Side-chain edits in a nanobody designed against a Ceratobasidium ABM domain protein

Target, the ABM domain-containing protein from Ceratobasidium sp. AG-Ba: MDTNLENLKGKIILHGHITAKEGQAERLQGLAKDIHDYALAGNEPGCLAHKLCRNGNDFLVFEEFASVEAVKAHRESPPFQAFLSEIEGGALSTGPPQMAFYEEV

Starting nanobody (VHH): DVQLQASGGGSVQAGGSLRLSCVASQNIFPNAFFGWYRQVPGSQRERVALITDSFQFFAGSVEGRFTISRDNAKNSIYLQMNNLKPEDSAVYYCRAIINDNYWGQGTQVTVSS

Here is the predicted structure of the unmutated complex.
Amino acid sequence: MDTNLENLKGKIILHGHITAKEGQAERLQGLAKDIHDYALAGNEPGCLAHKLCRNGNDFLVFEEFASVEAVKAHRESPPFQAFLSEIEGGALSTGPPQMAFYEEV
Amino acid sequence: DVQLQASGGGSVQAGGSLRLSCVASQNIFPNAFFGWYRQVPGSQRERVALITDSFQFFAGSVEGRFTISRDNAKNSIYLQMNNLKPEDSAVYYCRAIINDNYWGQGTQVTVSS
């Protein structure tokens, strides 16, 4: 992940998934939606697409960024930091988000 | 139960480098956050860097100067701190998050002008 992100040129495609603990899916959805809404409200011009999806306790995000710098800006956003703090608390999800990065071909 | 041992702190002049190490008593990847946090007396702990098997995060104040890495064979996480500034002086703590939170003892980093 870390070395692969820096090697990608141009538009960055990523997906991530995370599983909420039992009874926590609505809370996780709310936090994830805050990230989604912030990014698409014009706060992150480098965020070209952001799809937040749910099946039960499982969440998928599909994201498109103009550059590596846009990915870094997304991760520094206030709602992303709030999400990280909740995940770090240990009560929200079964583990950290699992992410993969690609170039569009 | 996971025990963490942090080390590598010390005193350096501004512009210098230090490498912090955190050794876990058992292998906890891939299902854990590992992170470094720092605290100045009178302040709350600040998240400095996180690493998982697929994700890294850095606080904006250290972006480009600090890197985080892991050695799964040694159950170790490292924080390489370059171009240190007096503002980086703090006690640094490593943390592992799985189902519960585990903290190492702090290691002091002092950066002089």

The site combines target helix residues, including Arg75, Leu84 and Glu88, with a loop and strand running through Pro96 to Met99, and the nearby N-terminus. The starting binder covers much of it with CDR2, while Phe33 of CDR1 meets the target's prolines, and framework and CDR3 residues surround target Glu88. Numbering is sequential along each chain and follows no antibody scheme.

All structures and outcomes are computed, and no experiment supports any statement about binding. Each candidate is built on the current lead, initially the starting nanobody, and compared with it. Edits always refer to the binder.

The first candidate, p.Ile97Lys in CDR3, is predicted to leave the stability of the complex about unchanged. Isoleucine rests against target Glu88, whereas lysine only grazes Glu88, Gly89 and Gly90. Despite the nearby acid, the new positive charge forms no salt bridge, and the edit is not kept.

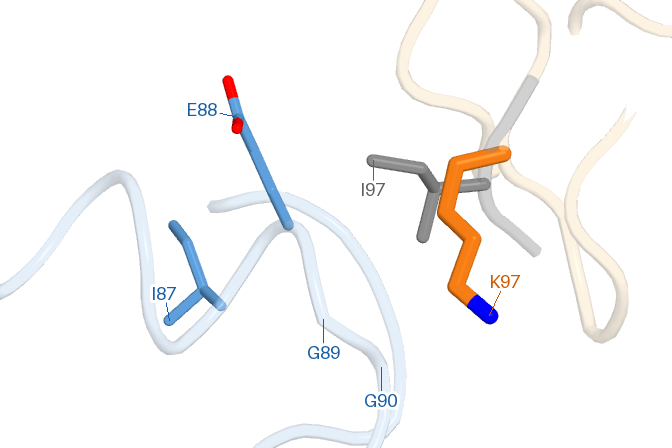
Edit p.Ile97Lys beside target Ile87, Glu88, Gly89 and Gly90, with the old side chain gray, the new one orange and target residues blue. Only one of the repeated predictions is pictured each time, with dashes for its possible hydrogen bonds; the description keeps to bonds found in a majority of the models.

In CDR2, p.Phe57Tyr is predicted to stabilize the complex. Phenylalanine contacts target Leu84. Tyrosine keeps that contact, also lies against Arg75 and Gln81, and hydrogen-bonds to Glu76 and Gln81. Binder Arg47 gains a hydrogen bond to target Gln81, although binder Glu63 comes near the like-charged target Glu6. A hydroxyl-bearing ring appears to suit this mixed polar and nonpolar helix surface, and the candidate becomes the current lead.

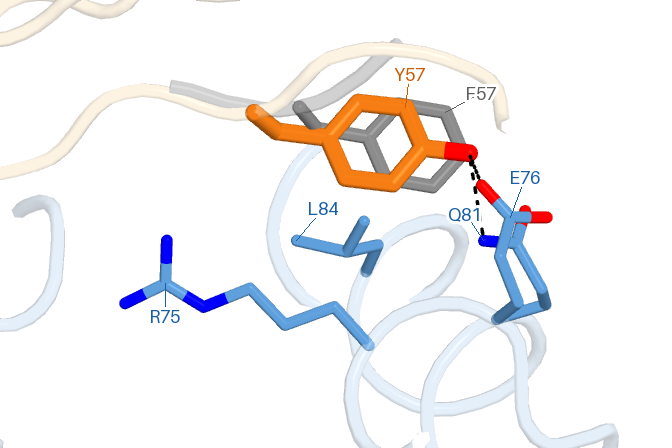
Edit p.Phe57Tyr with target Arg75, Glu76, Gln81 and Leu84.

With p.Ala59Tyr, also in CDR2, the prediction is strong destabilization. Alanine sits at the fringe of target Glu76, and the tyrosine variant cannot be placed reliably on the target. There may be no room for a large ring, but the uncertain structure cannot establish that. Ala59 stays.

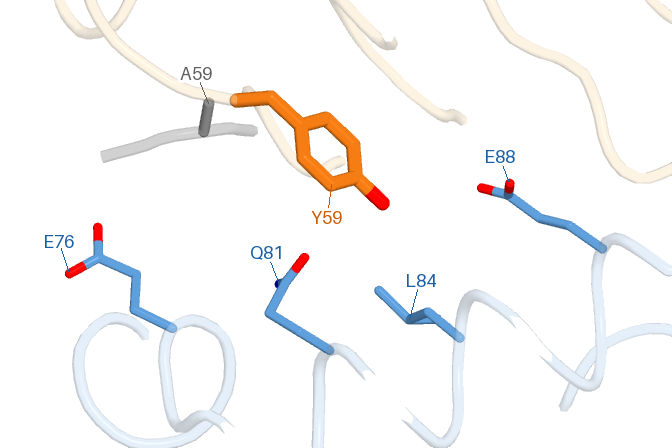
Edit p.Ala59Tyr with target Glu76, Gln81, Leu84 and Glu88.

The CDR1 edit p.Phe33Leu is predicted to make the complex more stable. Phenylalanine touches target Ile87, Pro96 and Pro97, while leucine retains only Pro96. Framework Tyr37 now also rests against target Glu88. The smaller side chain may let its neighbors settle better, though the contacts alone do not explain the gain. Leu33 joins the current lead.

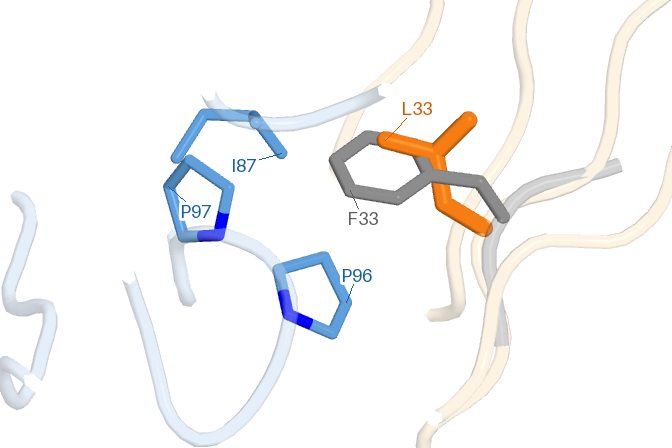
Edit p.Phe33Leu with target Ile87, Pro96 and Pro97.

Next, p.Ser54Tyr in CDR2 is predicted to destabilize the complex. Serine hydrogen-bonds to the backbone of target Pro97 and Met99. Tyrosine lies against Met1, Gln98 and Met99 but gives up those bonds. Binder Asp53 also loses its hydrogen bond to target Gln98, and binder Phe55 leaves target Phe80 and Leu84. The bulk probably displaces the loop, and the edit is dropped.

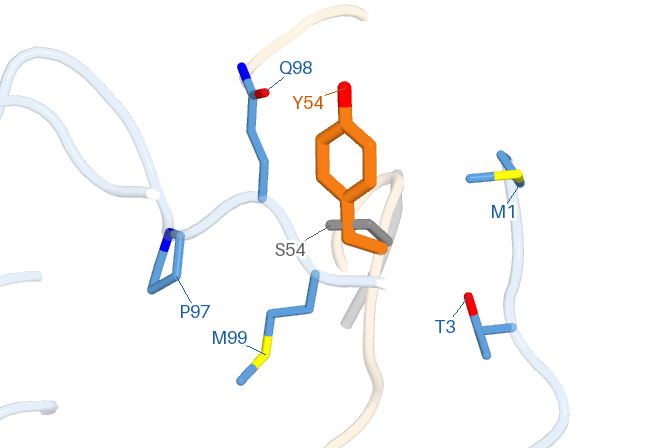
Edit p.Ser54Tyr with target Met1, Thr3, Pro97, Gln98 and Met99.

No appreciable change in stability is predicted for p.Phe58Tyr. Either ring at this CDR2 position only skims target Glu76, so the added hydroxyl finds no steady partner on the target. The current lead keeps Phe58.

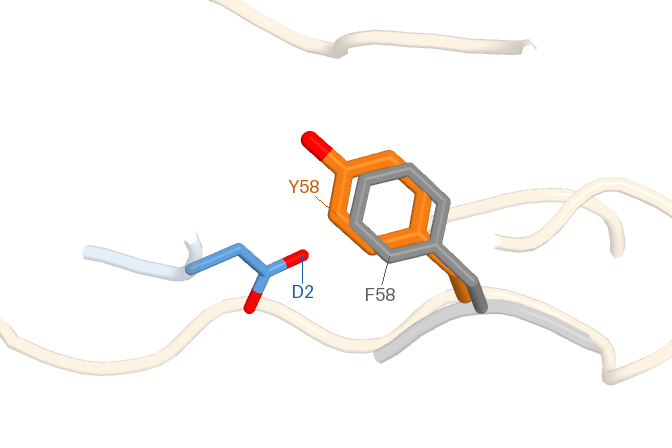
Edit p.Phe58Tyr with target Asp2.

The candidate carrying p.Ser54Gly is predicted to form a less stable complex. Glycine makes only glancing contact with target Thr3, Met99 and Phe101. Serine's bonds to the target backbone disappear, as does the bond from binder Asp53 to target Gln98. Smallness alone is apparently insufficient here, and Ser54 is retained.

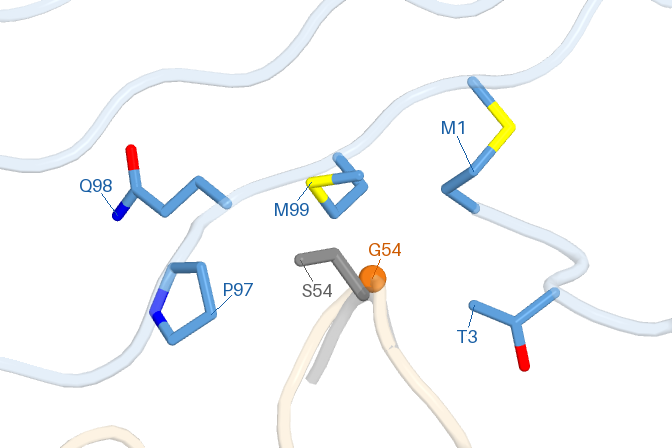
Edit p.Ser54Gly with target Met1, Thr3, Pro97, Gln98 and Met99.

For p.Tyr57His, a large loss of stability is predicted. Histidine still meets target Arg75 and Leu84 and hydrogen-bonds to Gln81, but loses both the contact and the hydrogen bond with Glu76. The shorter ring probably cannot span the same stretch of helix. Tyr57 remains.

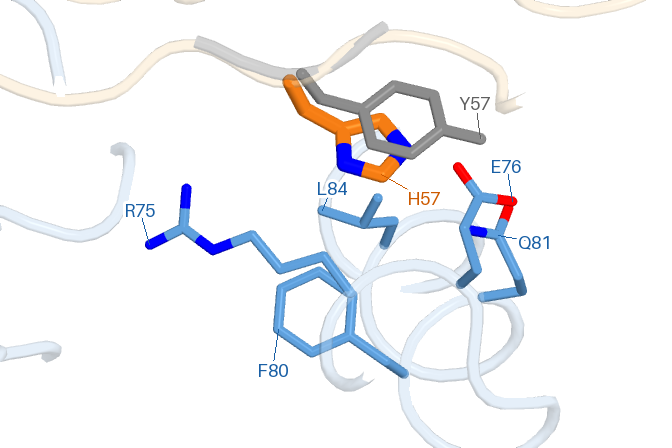
Edit p.Tyr57His with target Arg75, Glu76, Phe80, Gln81 and Leu84.

Together, p.Ser54Asn + p.Asn99Asp are predicted to destabilize the complex. Asn54 hydrogen-bonds to target Gln98 and the Met99 backbone, but no longer to the Pro97 backbone, and binder Asp53 loses its own bond to target Gln98. Binder position 99, in CDR3, has no lasting target contact in either form. The visible changes center on position 54, but the effects are not separated, and neither edit is kept.

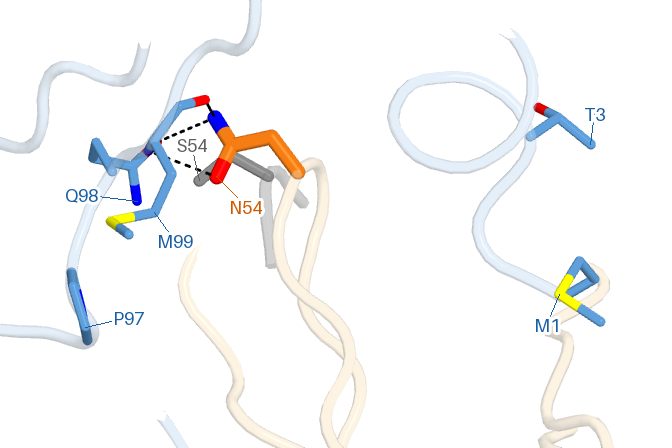
Edit p.Ser54Asn with target Met1, Thr3, Pro97, Gln98 and Met99.

The pair p.Phe55Trp + p.Ile97Pro is predicted to stabilize the complex. In CDR2, Phe55 contacts target Arg75, Phe80, Leu84 and Met99. Tryptophan instead lies against Pro97, Met99 and Phe101 and hydrogen-bonds to the backbone of target Pro97, a bond that binder Ser54 gives up. In CDR3, the new proline lacks isoleucine's steady contact with target Glu88. The indole, both broad and a hydrogen-bond donor, plausibly suits the strand region, but this candidate cannot apportion credit. Both edits enter the current lead.

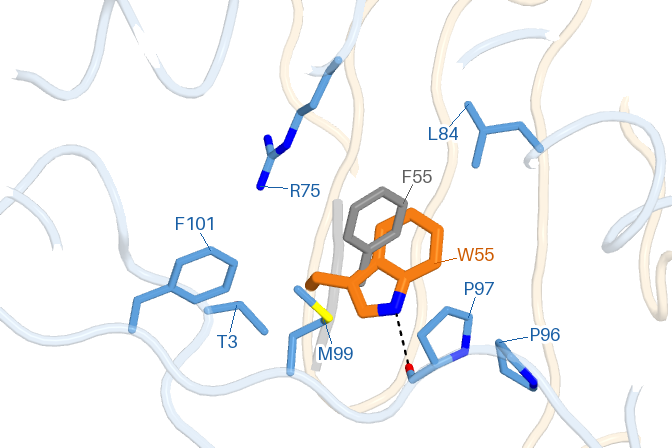
Edit p.Phe55Trp with target Thr3, Arg75, Leu84, Pro96, Pro97, Met99 and Phe101.

Introducing p.Tyr57Ser is predicted to destabilize the complex severely. Serine only brushes target Arg75, Gln81 and Leu84, and tyrosine's hydrogen bonds to Glu76 and Gln81 are lost. Binder Glu63 also moves from one target acid, Glu6, toward another, Glu76. New contacts from binder Arg47 to target Glu88 and from binder Ile98 to target Ile87 do not compensate. The hydroxyl seems to need the ring to position it, and the edit is discarded.

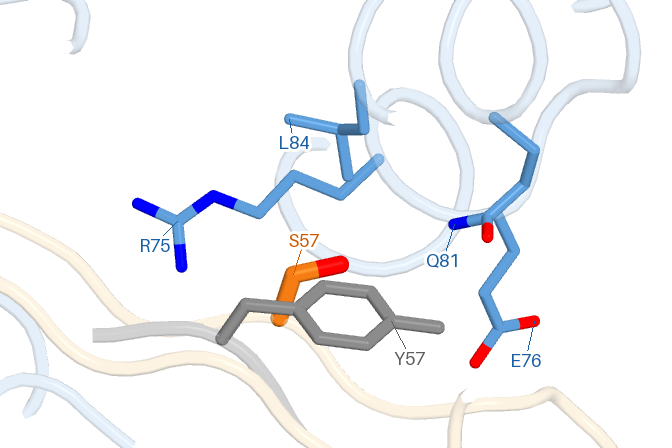
Edit p.Tyr57Ser with target Arg75, Glu76, Gln81 and Leu84.

Predicted stability holds about level with p.Ser54Thr. Like serine, threonine rests against target Gln98 and Met99 and hydrogen-bonds to the Met99 backbone. The extra methyl group appears tolerated while the short hydroxyl is preserved. The current lead is unchanged.

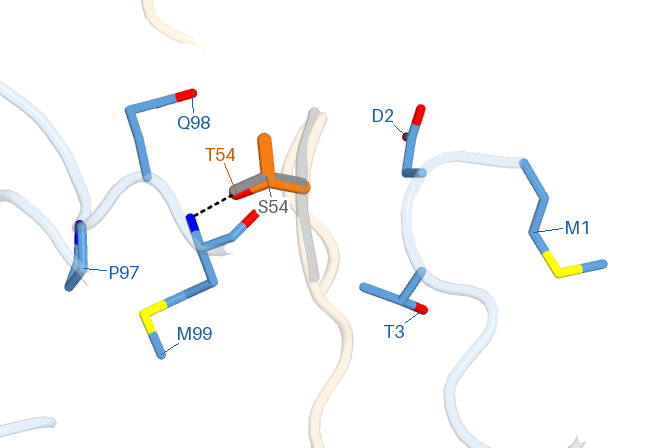
Edit p.Ser54Thr with target Met1, Asp2, Thr3, Pro97, Gln98 and Met99.

The combination p.Tyr57His + p.Ile98Val is predicted to destabilize the complex. Histidine retains target Arg75 and Leu84 but makes none of tyrosine's hydrogen bonds. In CDR3, Val98 settles against target Glu88, which isoleucine only grazes, and binder Leu50 reaches Glu88 too. The loss is smaller than with histidine alone, but the current lead has changed since then, so valine cannot be credited. Neither edit is adopted.

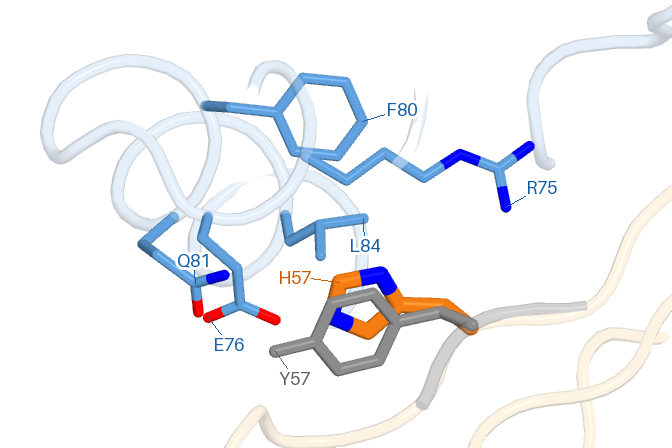
Edit p.Tyr57His with target Arg75, Glu76, Phe80, Gln81 and Leu84.

In CDR2, p.Thr52Ser is predicted to be essentially neutral. Both side chains sit against target Pro96, suggesting that threonine's methyl group adds little. Thr52 stays.

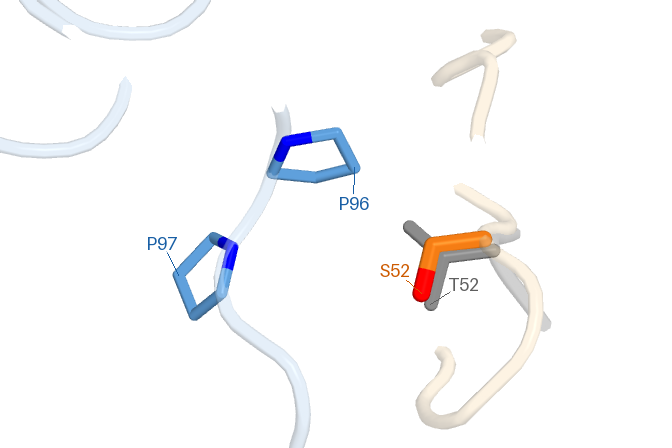
Edit p.Thr52Ser with target Pro96 and Pro97.

A less stable complex is predicted for p.Asp53Met + p.Ile98Ala. Aspartate lightly touches target Met1, while methionine finds no lasting contact. Ile98 skims target Ile87, Glu88 and Gly89, and alanine skims Glu88 and Gly90. These marginal contacts neither explain the loss well nor show which edit causes it. Both are dropped.

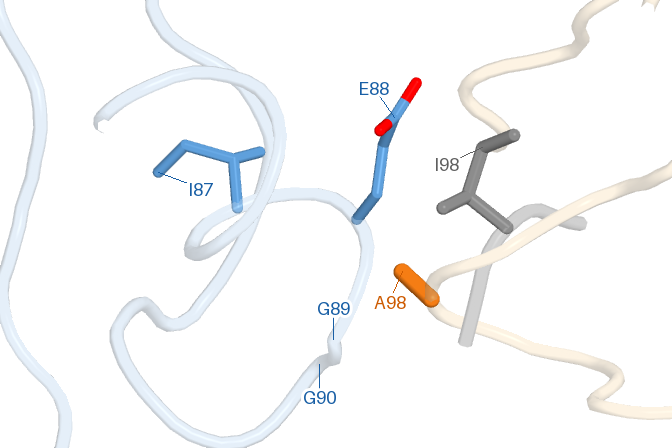
Edit p.Ile98Ala with target Ile87, Glu88, Gly89 and Gly90.

The CDR2 edit p.Asp53Glu is predicted to stabilize the complex. Glutamate keeps the negative charge and, with an extra methylene, turns a faint contact with target Met1 into a firm one. Binder Ile98 also closes on target Ile87, while binder Ser54 loses contact with target Gln98. The longer reach is a likely contributor, and this candidate becomes the current lead.

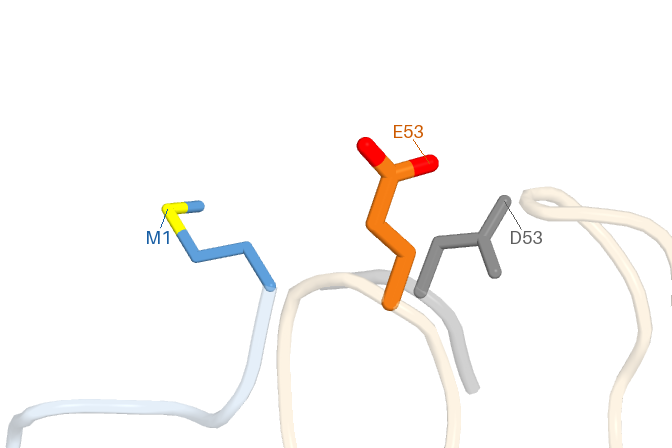
Edit p.Asp53Glu with target Met1.

Reverting with p.Trp55Phe is predicted to destabilize the complex. Phenylalanine returns to target Arg75 and Leu84 and keeps Met99, but loses Phe101 and Pro97, including the backbone hydrogen bond. Binder Ile98 lifts away from target Ile87, Gly95 and Pro96, although binder Leu50 gains target Glu88. Because the CDR3 proline stays in place, this comparison isolates a benefit of Trp55, which is retained.

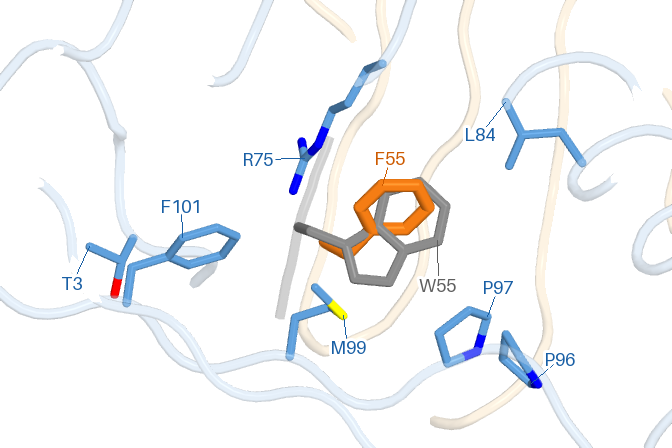
Edit p.Trp55Phe with target Thr3, Arg75, Leu84, Pro96, Pro97, Met99 and Phe101.

With p.Ser54Tyr + p.Phe58Tyr, predicted stability falls. Tyr54 contacts target Gln98 and Met99 but forfeits serine's bond to the Met99 backbone, and position 58 still only skims target Glu76. The earlier single edits point to position 54 as the probable cause. The pair is not carried forward.

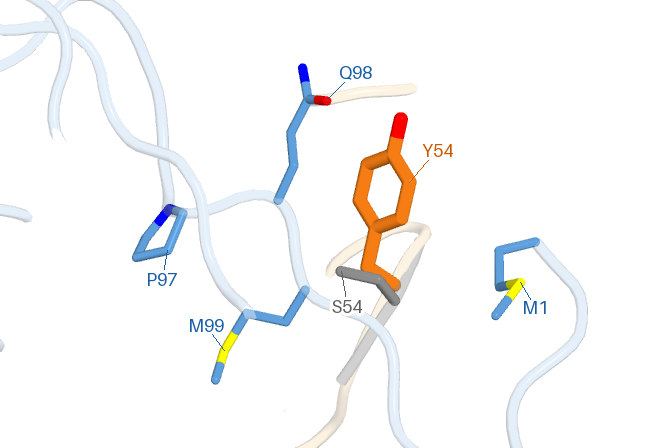
Edit p.Ser54Tyr with target Met1, Pro97, Gln98 and Met99.

The candidate with p.Ser54Tyr + p.Asn101Ile is predicted to destabilize the complex. Tyr54 again rests on target Gln98 and Met99 without the backbone bond, and binder Ile98 loses target Ile87. Binder position 101, in CDR3, holds no steady contact as either residue. The result fits the other Tyr54 variants, although an effect of Ile101 is not excluded. The current lead stands.

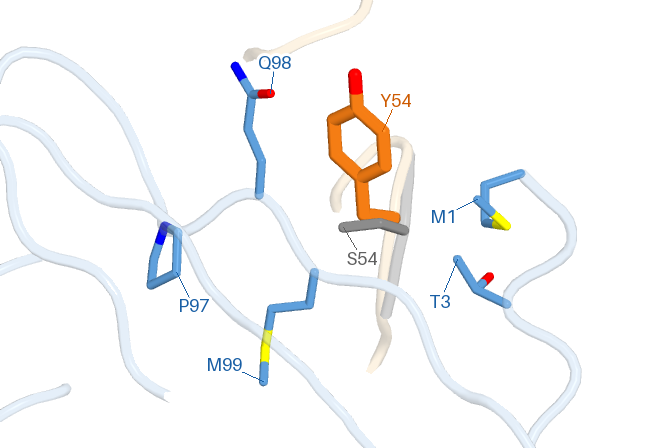
Edit p.Ser54Tyr with target Met1, Thr3, Pro97, Gln98 and Met99.

The best design overall carries p.Phe33Leu + p.Asp53Glu + p.Phe55Trp + p.Phe57Tyr + p.Ile97Pro. It is predicted to form a far more stable complex than the starting nanobody, with a confidently modelled interface.

Final nanobody: DVQLQASGGGSVQAGGSLRLSCVASQNIFPNALFGWYRQVPGSQRERVALITESWQYFAGSVEGRFTISRDNAKNSIYLQMNNLKPEDSAVYYCRAPINDNYWGQGTQVTVSS

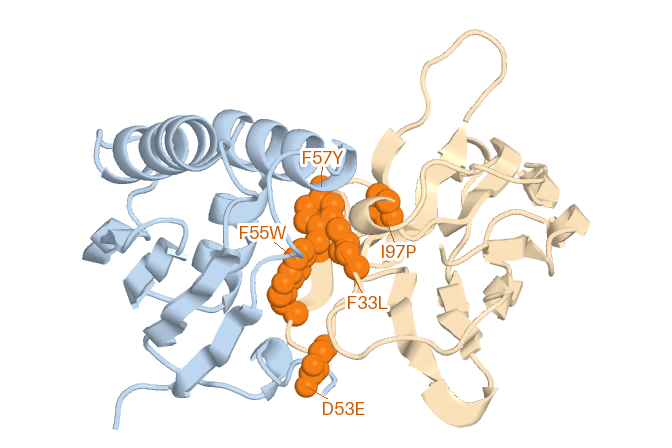
The whole final complex, with the target pale blue, the binder pale orange and side chains that differ from the start as orange spheres.

For this target, the predictions favor a binder whose CDR2 spans helix and strand. Position 57 does best with tyrosine, whose ring covers target Arg75 and Leu84 and whose hydroxyl can engage Glu76 and Gln81. Position 55 favors tryptophan, which lies against target Met99 and Phe101 and bonds to the Pro97 backbone. Position 54 favors a short hydroxyl side chain, serine or threonine, bonded to the target Met99 backbone. Glutamate at 53 reaches target Met1, and leucine at 33 is preferred to phenylalanine beside target Pro96.

Around this core, framework Tyr37 and Arg47 hold target Glu88 through a hydrogen bond and a salt bridge, binder Glu63 pairs with target Lys72, and binder Ile98 covers target Ile87, Gly95 and Pro96. None of these is tested in isolation, nor is the binder's Pro97, which meets target Glu88 in the final model. The conservative edits at 52 and 58 make little difference. The predictions argue against histidine or serine at 57, tyrosine or glycine at 54, phenylalanine in place of Trp55, and tyrosine at 59.